Researcher: The binder covers a patch where a helical face, strands and loops meet on a DUF6883 domain-containing protein from Methylobacterium.

The target sequence is: MRPGFDGRPDLVIPFPKLTHYLLHDQGAAPSKAKFFIGHGFDRRVPIVLAQALWRQASPENYQSVRIVPFGRNLVFEGPILTPHGTAPIILSVWHAPHDDPRHVARFVTAYPS

The starting minibinder, 67 residues long, is: MRKLTKAERKEQAKIAERFLRAVRRGKKTGDYEEANEILQRARRKFPHARIFDWAQEILDKAIAEQN

Modeller: Every structure and binding outcome here is a prediction from a modelled interface, not a measurement. The binder's first helix lies along the target's strands and loop from Glu77 to Ile89. Its third helix reaches target Arg55, Glu60 and Leu81.

Researcher: Should I prioritize R9H when choosing which binders to make?

Modeller: Yes, predicted binding rises. In the first helix, binder Arg9 forms a salt bridge with target Glu77 and a hydrogen bond to its backbone. His9 keeps the hydrogen bond and also fits against target Gly78, Pro79 and Ile89, while binder Lys6 takes over the salt bridge. The compact ring may suit this surface better. R9H enters the working design.

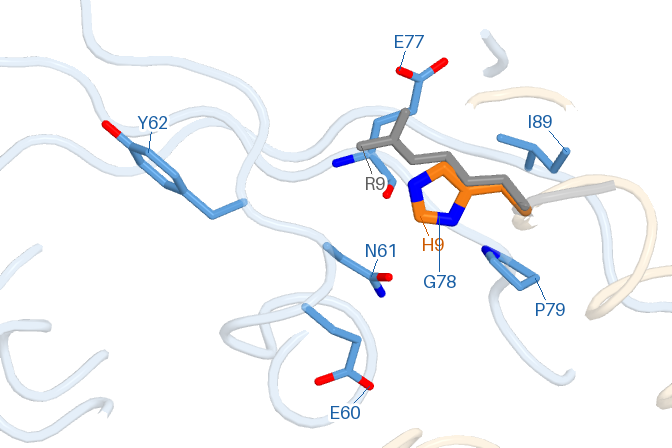
R9H, with the old side chain gray, the new one orange, and target residues including Glu77, Gly78, Pro79 and Ile89 blue. Dashes in these pictures mark polar contacts in a single prediction; the text counts only contacts that most of the models share.

Researcher: Weaker or stronger: the binder with W54Y?

Modeller: Weaker, by prediction. Binder Trp54, in the third helix, rests against target Ala52, Arg55, Ile80 and Leu81. Tyrosine loses Ala52 and Ile80, and its hydroxyl may be a poor match for this largely nonpolar spot.

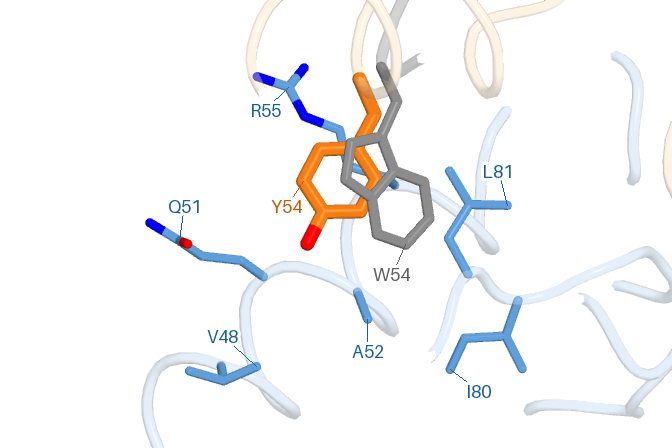
W54Y beside target Ala52, Arg55, Ile80 and Leu81.

Researcher: Does the A13V variant bind the target less well than the working design?

Modeller: Yes, far less well in the model. Binder Ala13, in the first helix, sits against target Pro79 and Ala87. With valine, the binder cannot be placed reliably, which suggests there is little room for a branched side chain.

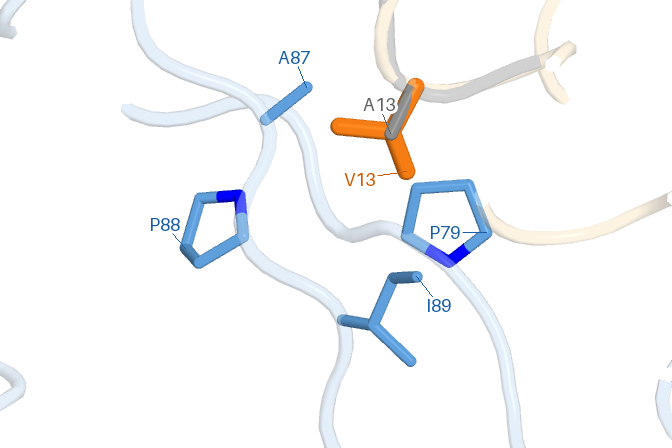
A13V laid onto the earlier pose, near target Pro79, Ala87 and Ile89.

Researcher: Explain what A13Y does to binding.

Modeller: It greatly impairs predicted binding. No dependable arrangement of the complex emerges. An aromatic ring probably cannot fit where alanine's methyl group meets target Pro79 and Ala87.

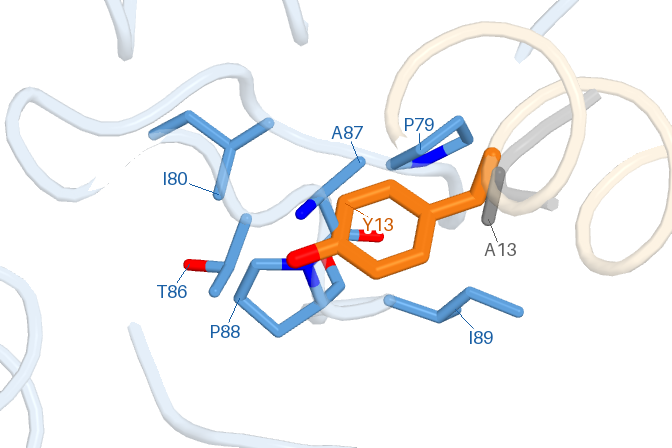
A13Y overlaid on the earlier pose, with target Pro79, Ala87 and Ile89.

Researcher: Should I prioritize A13W?

Modeller: No, expected binding falls sharply. The binder's position is again uncertain. Tryptophan is larger still, and would plausibly push the first helix away from target Pro79 and Ala87.

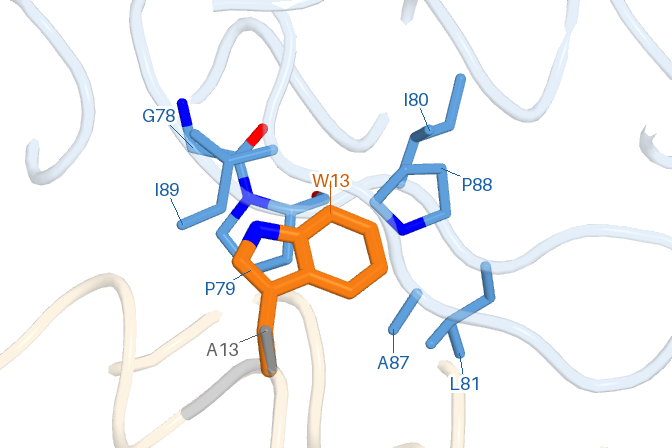
A13W laid onto the earlier pose, among target Pro79, Leu81, Ala87 and Ile89.

Researcher: Is the binder weaker or stronger with R24Q?

Modeller: Neither; computed binding is about the same. Binder Arg24, in the first helix, only grazes target His84, and glutamine makes no lasting contact. There seems to be little to lose here. The working design keeps arginine.

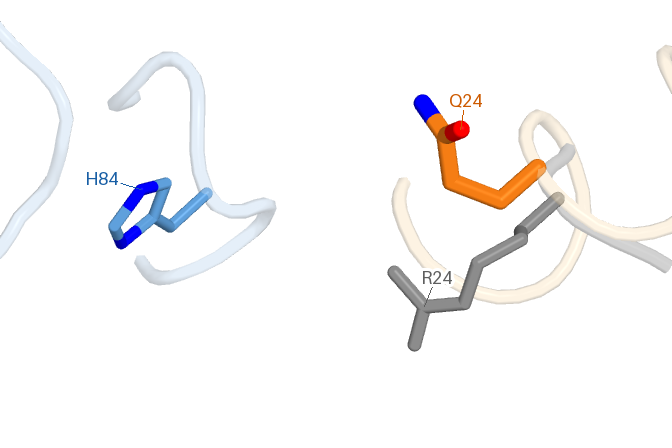
R24Q near target His84.

Researcher: Does the L20E variant bind less well than the working design?

Modeller: Yes, it is predicted to be far weaker. Binder Leu20, in the first helix, lies against Gly85 in the target's loop, whereas the variant has no reliable docked position. Burying a charge where leucine offers a nonpolar surface is likely to be costly.

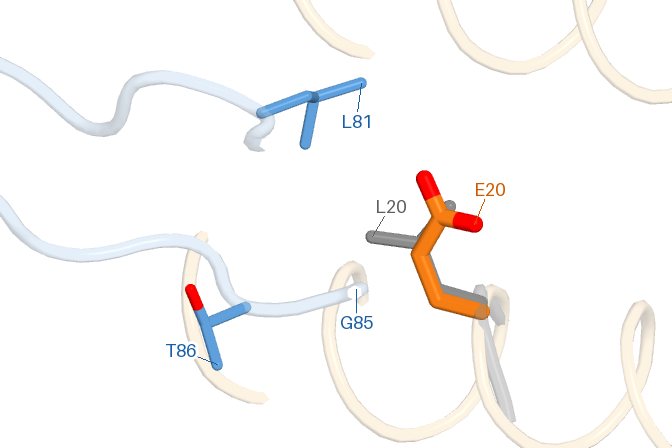
L20E overlaid on the earlier pose, beside target Leu81, Gly85 and Thr86.

Researcher: What does A13I do to binding?

Modeller: It severely impairs modelled binding. Alanine's fit against target Pro79 and Ala87 gives way to an uncertain placement. As with valine, tyrosine and tryptophan, the likely problem is size.

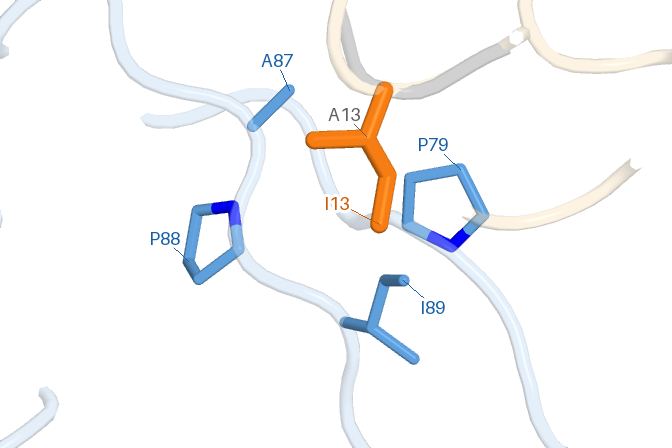
A13I laid onto the earlier pose, near target Pro79, Ala87 and Ile89.

Researcher: Is H9Y one to prioritize?

Modeller: No, predicted binding drops steeply. Binder His9 touches target Glu77, Gly78, Pro79 and Ile89, but Tyr9 instead meets target Leu81 and hydrogen bonds to its backbone. Binder Ala13 also loses target Pro79. The binder appears to shift, perhaps because the larger ring does not fit the original site.

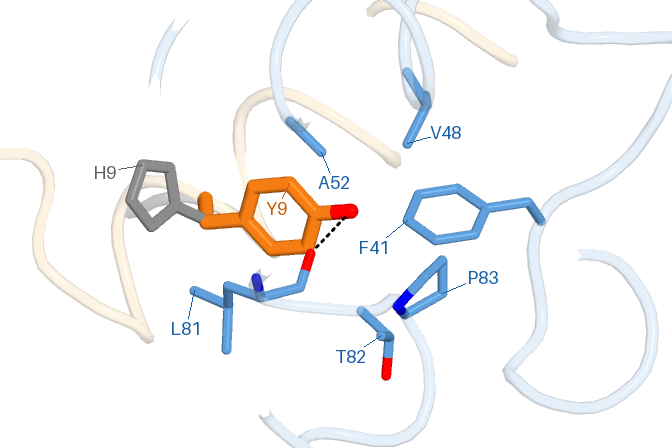
H9Y with the old binder laid onto the new pose, near target Leu81, Thr82 and Pro83.

Researcher: Weaker or stronger with E17I?

Modeller: Much weaker, as computed. Binder Glu17, in the first helix, lies against target Thr86 and Ala87 and hydrogen bonds to the Ala87 backbone. The variant yields no trustworthy complex. A branched, nonpolar side chain may sit badly against that exposed loop backbone.

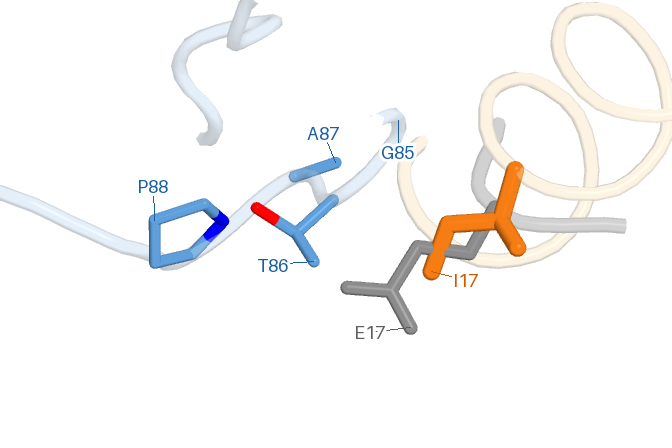
E17I beside target Gly85, Thr86, Ala87 and Pro88.

Researcher: Does H9N bind less well than the working design?

Modeller: No, about as well in the prediction. Binder Asn9 gives up histidine's packing but keeps the hydrogen bond to the backbone of target Glu77. A compact side chain making that bond may be enough. His9 stays.

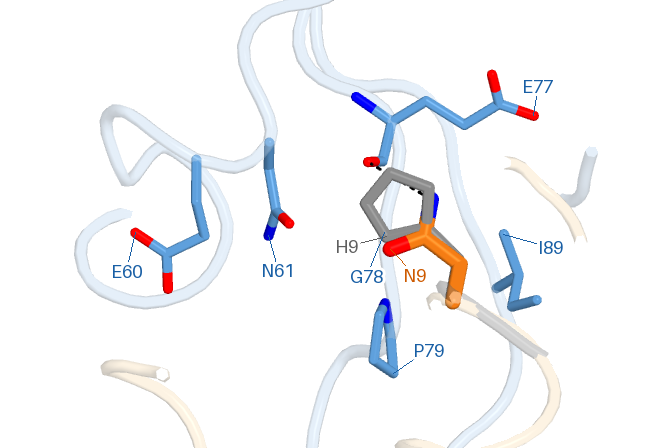
H9N with target Glu77, Gly78, Pro79 and Ile89.

Researcher: Explain what R50E does to binding.

Modeller: It enhances predicted binding. Binder Arg50, in the third helix, touches target Ser58 and hydrogen bonds through its own backbone to target Glu60. Glu50 keeps both and adds packing and a salt bridge with target Arg55. That charge pairing probably explains the gain, although binder Ala13 loses contact with target Pro79. R50E joins R9H in the working design.

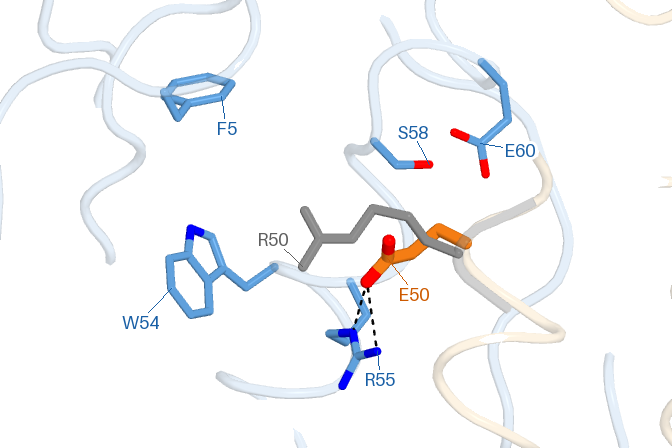
R50E near target Arg55, Ser58 and Glu60.

Researcher: Should I put E17R high among the binders to make?

Modeller: There is no particular reason to; expected binding is essentially unchanged. Binder Arg17 still touches target Ala87 but loses the hydrogen bond and the Thr86 contact, while binder Ala13 picks up target Ile89. The bond thus looks dispensable, so isoleucine's problem may be its shape or lack of polarity. Glu17 stays.

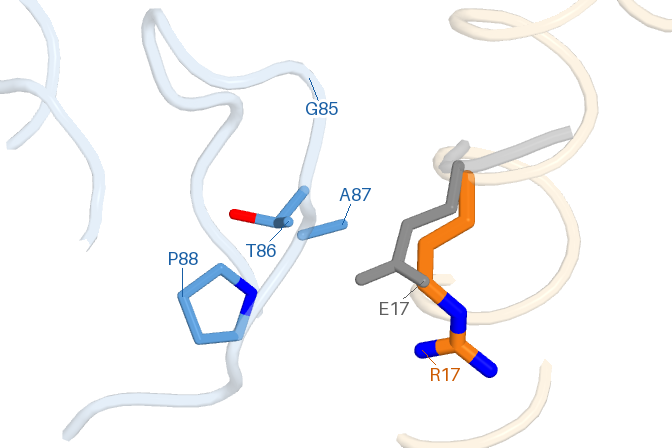
E17R beside target Thr86, Ala87 and Pro88.

Researcher: Weaker or stronger: the binder with W54F?

Modeller: Stronger, the model predicts. Binder Phe54 retains target Ala52, Arg55 and Leu81 and loses Ile80, so the contacts alone do not explain the gain. Given the tyrosine result, the site may prefer a smaller ring only if it lacks a hydroxyl, though that trial precedes R50E. W54F is carried forward.

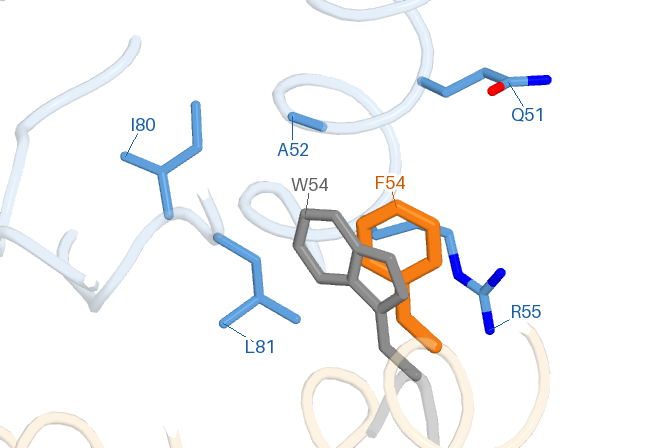
W54F among target Ala52, Arg55, Ile80 and Leu81.

Researcher: Does the L20F variant bind less well than the working design?

Modeller: No, its computed binding is much the same. Binder Leu20 now rests on target Leu81 and Gly85, and phenylalanine does likewise. Set beside the glutamate result, this suggests that nonpolar character matters more than exact shape. Leu20 stays.

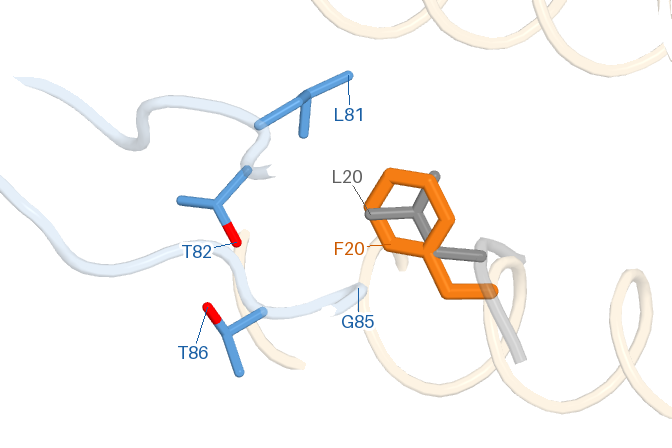
L20F near target Leu81, Gly85 and Thr86.

Researcher: What does Q12A do to binding?

Modeller: It impairs predicted binding. Binder Gln12, in the first helix, only brushes target Pro79, and alanine has no consistent contact. Elsewhere, binder Lys3, His9 and Glu50 lose packing against target Gln63, Ile89 and Arg55, respectively, while new contacts form with target Glu60 and Asn61. The cost may come from a small shift across the interface. Gln12 stays.

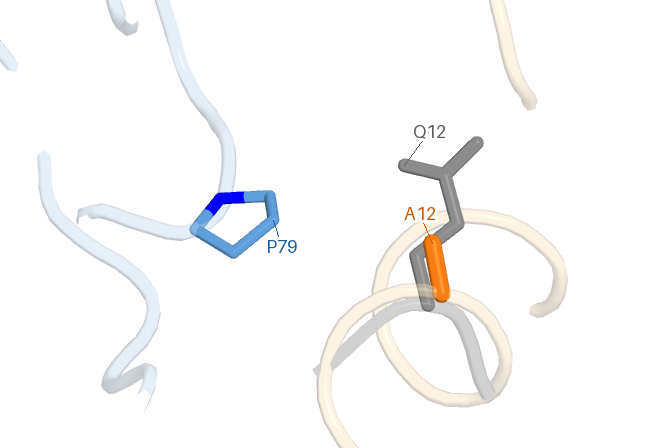
Q12A beside target Pro79.

Researcher: Which design is best overall?

Modeller: The one carrying R9H, R50E and W54F. It is predicted to bind far better than the start, and its interface is modelled with confidence.

Its sequence is: MRKLTKAEHKEQAKIAERFLRAVRRGKKTGDYEEANEILQRARRKFPHAEIFDFAQEILDKAIAEQN

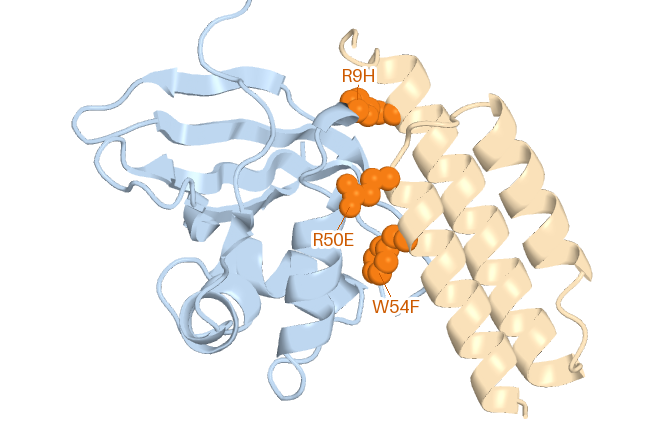
The final complex, with the target pale blue, the binder pale orange, and the side chains changed by R9H, R50E and W54F as orange spheres.

Researcher: What does this target want from a binder?

Modeller: Along the binder's first helix, the predictions favor a close fit. Position 9 suits a compact hydrogen bond donor, histidine or asparagine, facing the backbone of target Glu77. Position 13 suits alanine, against target Pro79 and Ala87. Position 17 accepts a long polar side chain of either charge, and position 20 a nonpolar one, leucine or phenylalanine. Binder Gln12 is worth keeping, while position 24 tolerates glutamine.

In the third helix, they favor glutamate at 50, which joins binder Glu57 in pairing with target Arg55, and phenylalanine at 54, against target Ala52, Arg55 and Leu81. Binder Ile51 covers target Pro79 and Leu81, though no trial varies it. The predictions argue most strongly against extra bulk at 13, tyrosine at 9, isoleucine at 17 and glutamate at 20, and also disfavor tyrosine at 54 and alanine at 12.